User: How can a helical binder cover a surface where greasy loop residues lie beside strands rich in threonines and charged side chains? The target is a YdbS-like PH domain-containing protein from Eubacteriales.

Target sequence: MIYTEKKRTKLFGLPLTFTSYTISDEKITITSGFLNITVDDAYMYKVQDVKLTKSFWERFYGLGSLTCYTGDTTHPELRILHIKKASEIKEFLLTASEEARRKRRALHTMEI

Starting minibinder: QLLLIILIIYHIMQIINTEIIAGILEKRYEAEAEGLGEEEREERRREIRQIRRNAEKSIEEHRRIIEAIIKLLQ

Structure prediction before any mutation:
Amino acid sequence: MIYTEKKRTKLFGLPLTFTSYTISDEKITITSGFLNITVDDAYMYKVQDVKLTKSFWERFYGLGSLTCYTGDTTHPELRILHIKKASEIKEFLLTASEEARRKRRALHTMEI
Amino acid sequence: QLLLIILIIYHIMQIINTEIIAGILEKRYEAEAEGLGEEEREERRREIRQIRRNAEKSIEEHRRIIEAIIKLLQ
Repeated sequence: MIYTEKKRTKLFGLPLTFTSYTISDEKITITSGFLNITVDDAYMYKVQDVKLTKSFWERFYGLGSLTCYTGDTTHPELRILHIKKASEIKEFLLTASEEARRKRRALHTMEI
Repeated sequence: QLLLIILIIYHIMQIINTEIIAGILEKRYEAEAEGLGEEEREERRREIRQIRRNAEKSIEEHRRIIEAIIKLLQ
């Protein structure tokens, strides 16, 4: 399952930013920019906790924001801002991160 | 009317951006499949199809908004 959501604007919740989030079982990819495009990845096994926040304007347009806390000292949190389906994606992140950590441990054990 | 035309242009830029990003992600998923077993390569192919479907849905949303704005200009 792969989710793709654009960071939306306060202008009626329209998808007019050049920031998008692609969320898969293995990683979270943030793509930014139009002419100069930046692609950043965060691996799902590093995600330890996820917080959902909904401001008033976000609730009005059916949007939410997620904060993923990692164990990484250089990038301790990852923000996914102003997206649709935020509650569904939060549940997916919690499940996918746990499964990714389980698979990582299982592969290590099988190698030994 | 000027504002509406600017919004149409912005949505067209979003469509172009969506196509470009989908292409980049597909290439990355193809590269990740190299050196993997056949089962894992098939999973990557399924993920690429999902990326393309998601891009198509986003493009269609922008198209519908553009059409609605054009009707307001008429």

Model: It has to bury nonpolar groups while offering partners to the polar ones it shields from water. Helix 1 of this 74-residue binder runs from the target's loop residues Leu16, Phe18 and Phe34 to Lys27 and Asp41 on the strands. Helix 2 meets target Ile2, Thr4 and Arg8, and both helices reach target Lys6. All structures and effects discussed here come from computation, with no experimental measurement.

User: What does H11N+Q14N do in helix 1?

Model: It is predicted to improve binding greatly, and becomes the reference. Binder His11 rested against target Leu16, which Asn11 only grazes. The shorter Asn14 retains the hydrogen bonds to target Lys6 and the Leu16 backbone, but gives up the one to the Thr17 backbone. Elsewhere, binder Leu7 gains contact with target Leu11. Smaller side chains may let the helix settle better, though neither mutation can be credited alone.

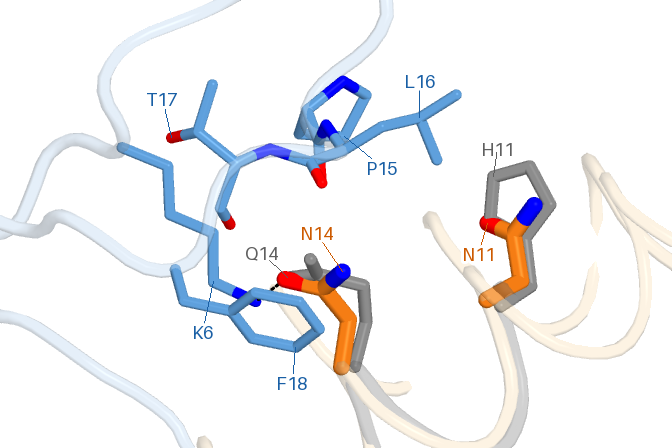
H11N+Q14N beside target Lys6, Leu16 and Phe18, with old side chains gray, new ones orange and target residues blue. Throughout, dashed lines are the polar contacts of just the one model drawn; the text goes by what most predictions agree on, which may be fewer bonds.

User: And N17G+Q50N, one in each helix?

Model: The predicted effect is strongly negative, with no reliable placement of the binder. In the reference, Asn17 lies against target Phe18 and Phe34 and hydrogen-bonds to the Gly33 backbone, while binder Gln50 touches target Ile2. Glycine removes a side chain and tends to weaken helices, a plausible cause, but shortening residue 50 may contribute.

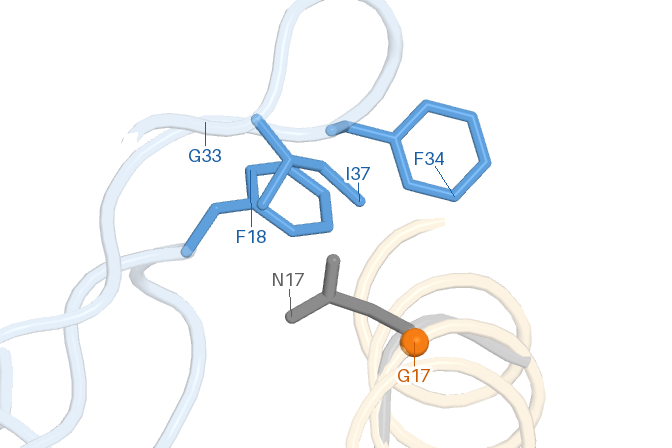
N17G overlaid on the reference pose, near target Phe18, Gly33 and Phe34.

User: How does Y10I fare?

Model: This mutation is predicted to improve binding and is carried forward. In the reference, Tyr10 on helix 1 only brushes target Leu16, whereas Ile10 nestles against it. A compact aliphatic group seems to fit that loop leucine better, even though binder Asn14 loses its own contacts with Leu16.

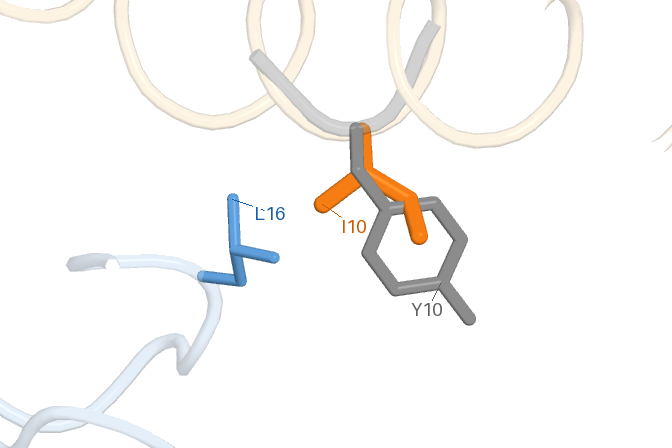
Y10I next to target Leu16.

User: What about M13W+T18E in the same helix?

Model: The pair is predicted to impair binding severely. Binder Trp13 keeps methionine's contacts with target Phe18 and Phe34 and adds a hydrogen bond to the Phe34 backbone. Binder Glu18 turns a hydrogen bond with target Lys6 into a salt bridge. However, binder Asn17 loses its packing against both phenylalanines, and Leu25 leaves target Thr22. The added bulk may disturb the neighboring fit.

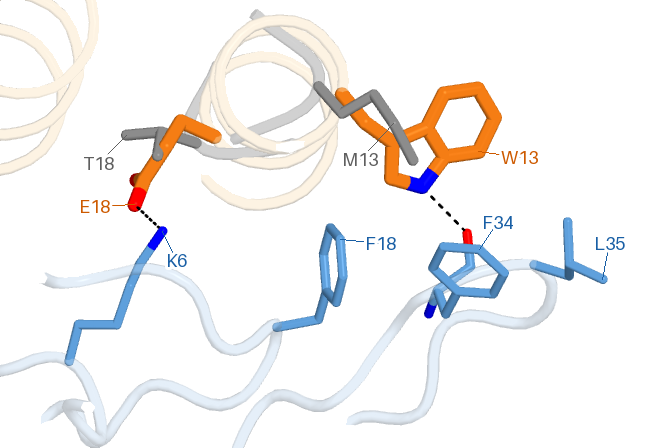
M13W+T18E with target Lys6, Phe18 and Phe34.

User: What happens with N14Q+I21Q?

Model: Predicted binding is about the same, so the reference stays. Binder Gln14 restores hydrogen bonds to the backbone of target Leu16 and Thr17. Further along helix 1, Gln21 still touches target Thr31, and exchanges isoleucine's contact with target Ile37 for a bond to the Phe18 backbone. The new bonds may merely repay the cost of taking polar groups out of water.

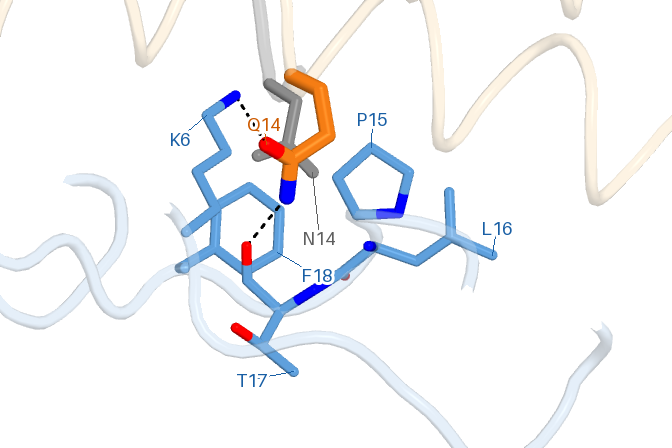
N14Q near target Lys6, Leu16, Thr17 and Phe18.

User: And M13L+E32D?

Model: The predicted effect is neutral, and neither mutation is kept. Binder Leu13 covers target Phe18 and Phe34 as methionine does. Late in helix 1, the shorter Asp32 loses glutamate's salt bridge to target Lys27 but also escapes the like charge of target Glu26, so those changes may offset each other.

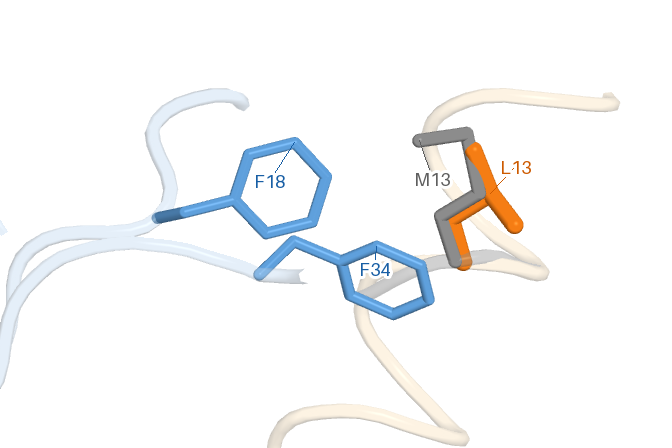
M13L beside target Phe18 and Phe34.

User: What does N54R do in helix 2?

Model: It is predicted to impair binding. Binder Asn54 hydrogen-bonds to target Thr4 and the Ile2 backbone. Arginine retains the backbone bond, loses the one to Thr4 and brings a positive charge near target Lys85. Both its length and its charge could be unwelcome beside this strand.

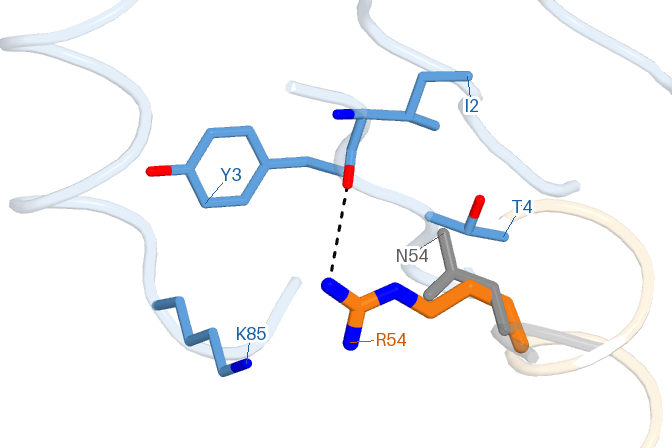
N54R with target Ile2, Thr4 and Lys85.

User: How about N11K in helix 1?

Model: The predicted effect is large and negative, and no dependable bound arrangement emerges. Binder Asn11 makes only glancing contact with target Leu16, so the contacts do not explain why a longer, charged side chain costs so much.

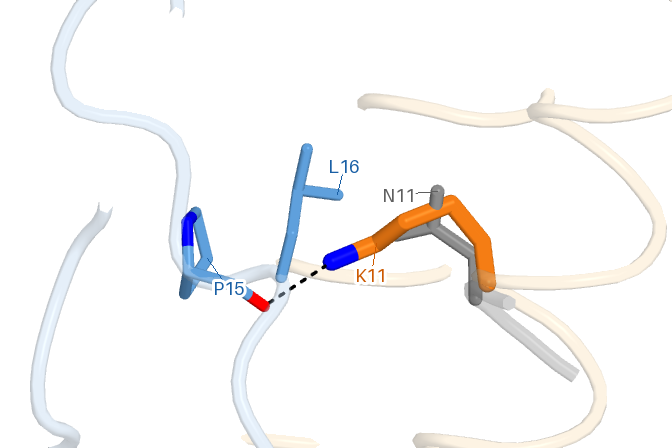
N11K near target Pro15 and Leu16.

User: What comes of H62F in helix 2?

Model: It is predicted to impair binding sharply. Binder His62 hydrogen-bonds to target Lys6 and leans on Pro15. Phenylalanine touches both but cannot form that bond, and binder Thr18 loses its bond to Lys6 too. A wholly nonpolar ring may be a poor neighbor for the lysine's charged tip.

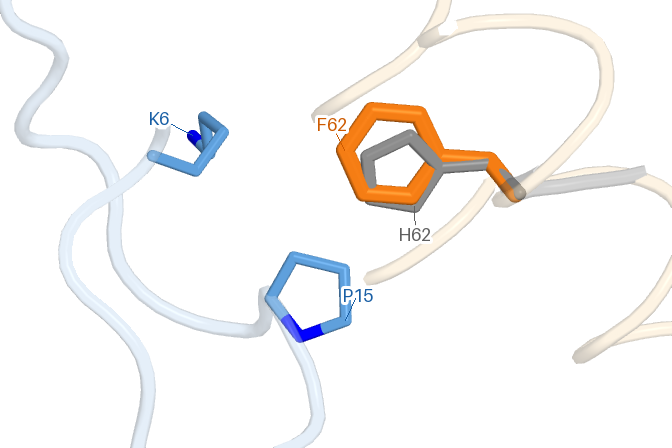
H62F beside target Lys6 and Pro15.

User: And N54Q?

Model: The predicted effect is negative. Binder Gln54 preserves asparagine's hydrogen bonds, adds one to the target's Thr4 backbone and reaches Tyr3, while binder Ile20 loses contact with target Ile37. The local contacts do not account for the decline. Since arginine also falls short, this position may favor asparagine's shorter reach.

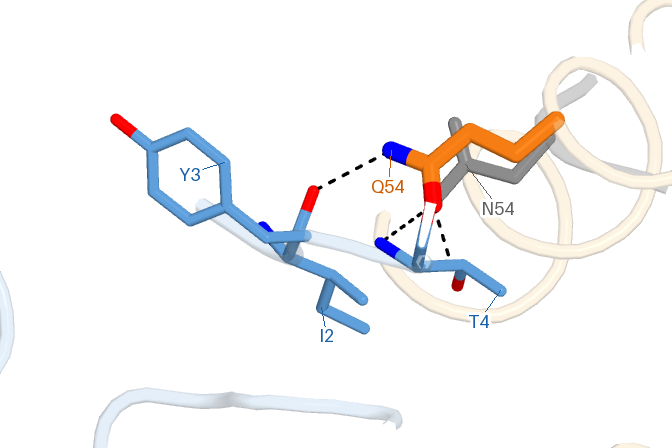
N54Q alongside target Ile2, Tyr3 and Thr4.

User: What is the effect of R28I+E61M?

Model: This variant is predicted to impair binding greatly, and its position on the target is uncertain. In the reference, Arg28 on helix 1 forms a salt bridge with target Asp41, and Glu61 on helix 2 forms another with target Arg8. Nonpolar replacements can make neither, which probably matters, although their separate costs are unknown.

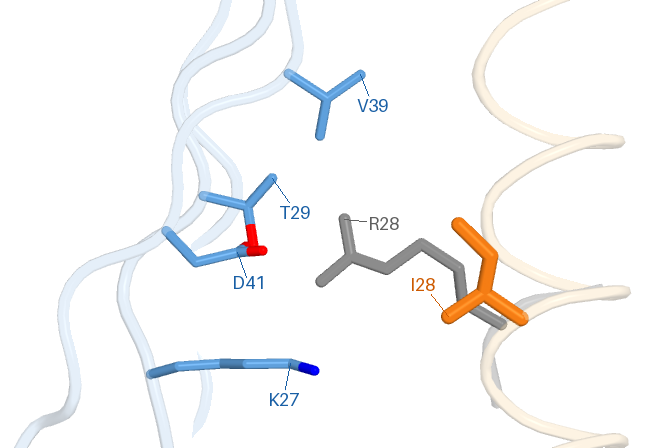
R28I superimposed on the reference pose, near target Lys27, Val39 and Asp41.

User: What about E47R+S58V in helix 2?

Model: The predicted effect is positive, and this variant becomes the reference. Binder Arg47 keeps glutamate's contact with target Ile2 and adds salt bridges to Asp25 and Glu26, while binder Arg44 loses its bridge to Glu26. Binder Val58 sits against target Lys6, which serine scarcely reached, though binder Thr18 loses its bond to that lysine. Matching the acidic loop and adding nonpolar packing could each help, but no variant separates them.

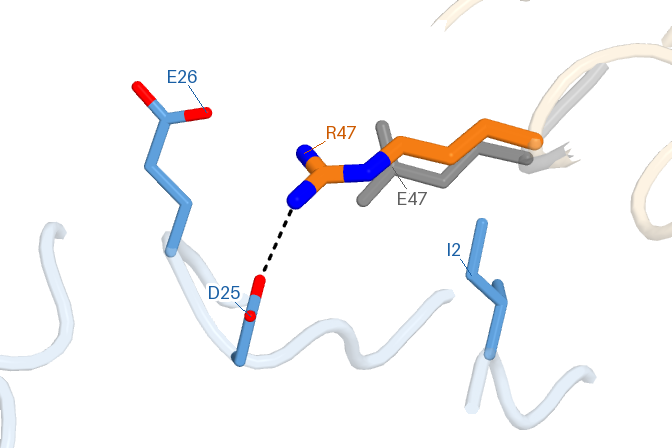
E47R with target Ile2, Asp25 and Glu26.

User: How does L25V+N54P compare?

Model: It is predicted to impair binding heavily. On helix 1, Val25 no longer reaches target Thr22 as leucine does. Binder Pro54 still touches target Thr4 but loses asparagine's hydrogen bonds. Proline may also distort helix 2, though the loss cannot be assigned to it alone.

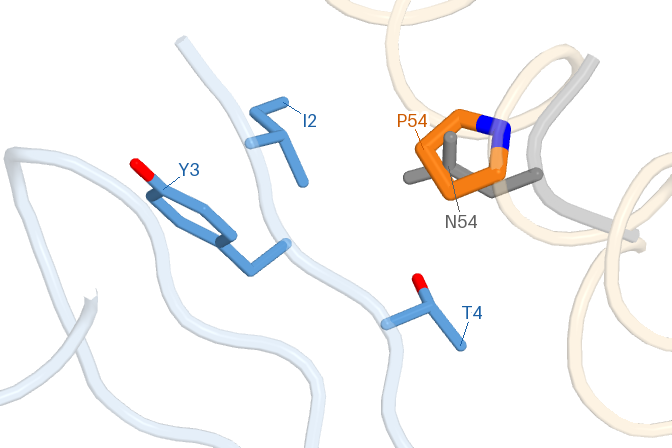
N54P next to target Ile2, Tyr3 and Thr4.

User: And L7V+E32I, toward opposite ends of helix 1?

Model: Here the predicted effect is negative. Binder Val7 contacts target Leu16 in place of Leu11, and binder Ile32 gives up the salt bridge to target Lys27 without finding a stable partner. That bridge also disappears in the neutral variant containing Asp32, so its loss alone seems an incomplete explanation.

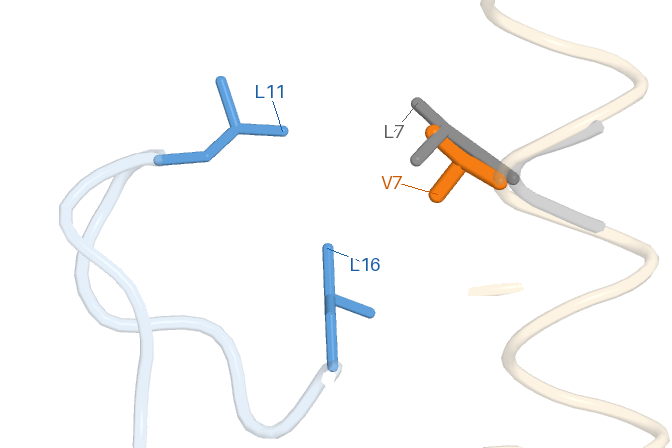
L7V near target Leu11 and Leu16.

User: What does N14L+N54T do?

Model: The pair is predicted to impair binding drastically, leaving no trustworthy model of the complex. Leucine cannot reproduce binder Asn14's hydrogen bond to target Lys6, and threonine lacks the amide that binder Asn54 presents to target Ile2 and Thr4. Each helix may lose a polar anchor.

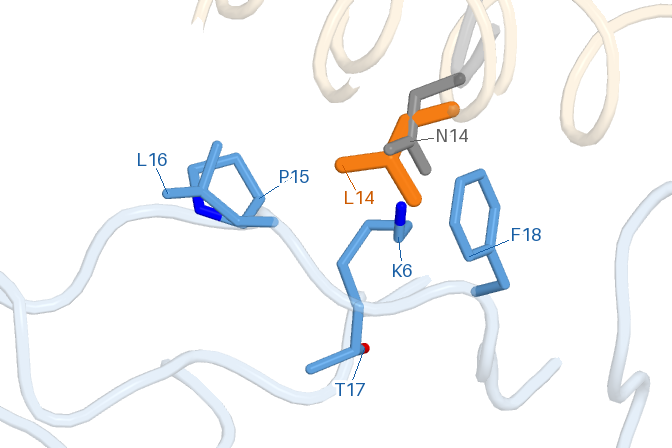
N14L placed on the reference pose, beside target Lys6, Leu16 and Phe18.

User: How about L7A+L25H?

Model: Predicted binding is essentially unchanged, and the reference stands. Binder Ala7 loses leucine's contact with target Leu11. Binder His25 maintains the packing against target Thr22, adds a hydrogen bond to it and reaches Thr29, a reasonable match for these polar strand residues. Both mutations may be harmless, or a gain may mask a loss.

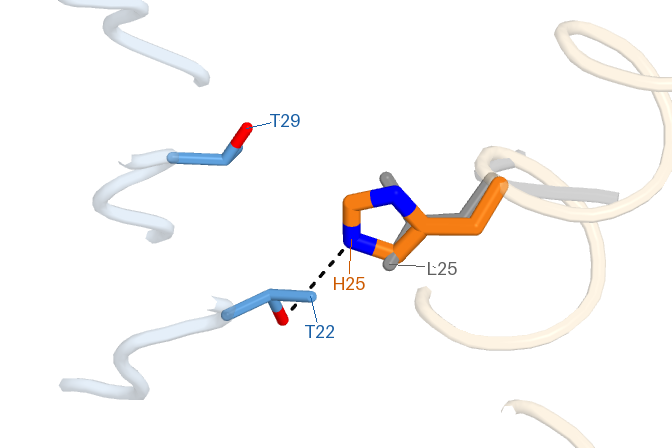
L25H with target Thr22 and Thr29.

User: What happens with H62I+I65F in helix 2?

Model: The predicted effect is strongly negative. Binder His62 rests on target Pro15 in the reference, whereas Ile62 only skims it. Binder Phe65 keeps isoleucine's contact with target Leu14 but trades Pro15 for Leu11 and Leu16. On helix 1, Ile10, Met13 and Leu25 lose contact with target Leu16, Phe18 and Thr22, respectively. Despite new hydrogen bonds from binder Asn14, the pair may shift the binder into a poorer fit.

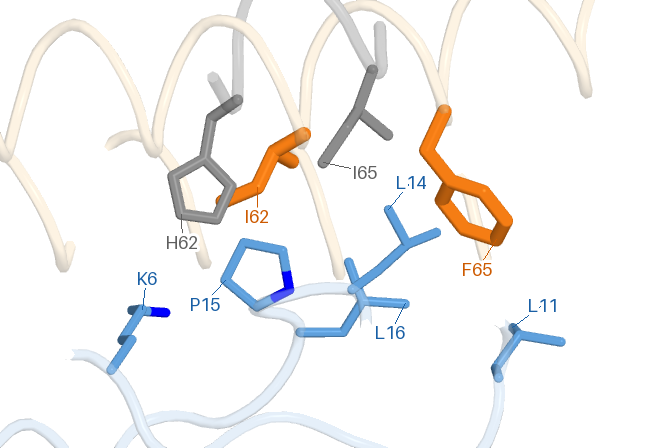
H62I+I65F among target Lys6, Leu11, Leu14, Pro15 and Leu16.

User: Which design is best overall?

Model: The one carrying Y10I+H11N+Q14N+E47R+S58V. Together these mutations are predicted to improve binding greatly over the start, and the interface is modelled with confidence.

Final sequence: QLLLIILIIINIMNIINTEIIAGILEKRYEAEAEGLGEEEREERRRRIRQIRRNAEKVIEEHRRIIEAIIKLLQ

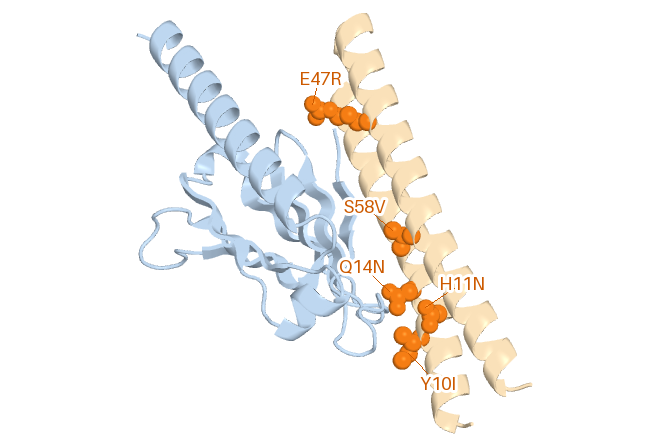
The whole final complex, with the target pale blue, the binder pale orange and side chains that differ from the start as orange spheres.

User: So what does this target want from a binder?

Model: The predictions favor moderately sized nonpolar side chains against its loops: binder Ile10 on target Leu16, methionine or leucine at binder position 13 on target Phe18 and Phe34, and binder Ile65 on target Leu14 and Pro15.

Among these, they favor compact polar residues: binder Asn14 at target Lys6, binder Asn17 at the target's Gly33 backbone, and binder His62 beside target Pro15. Binder Asn54, facing target Ile2 and Thr4, does better than either longer replacement tried alone. Complementary charges complete the modelled interface, with binder Arg28, Arg47 and Glu61 meeting target Asp41, the Asp25 and Glu26 pair, and Arg8, respectively.

Single mutations argue against lysine at binder position 11, arginine or glutamine at 54, and phenylalanine at 62. Paired mutations caution, less directly, against glycine or proline within the helices, bulky aromatics at 13 or 65, and removing the charges at 28 and 61 together. Extra local contacts do not guarantee better predicted binding, so judge each side chain by what happens across the whole interface.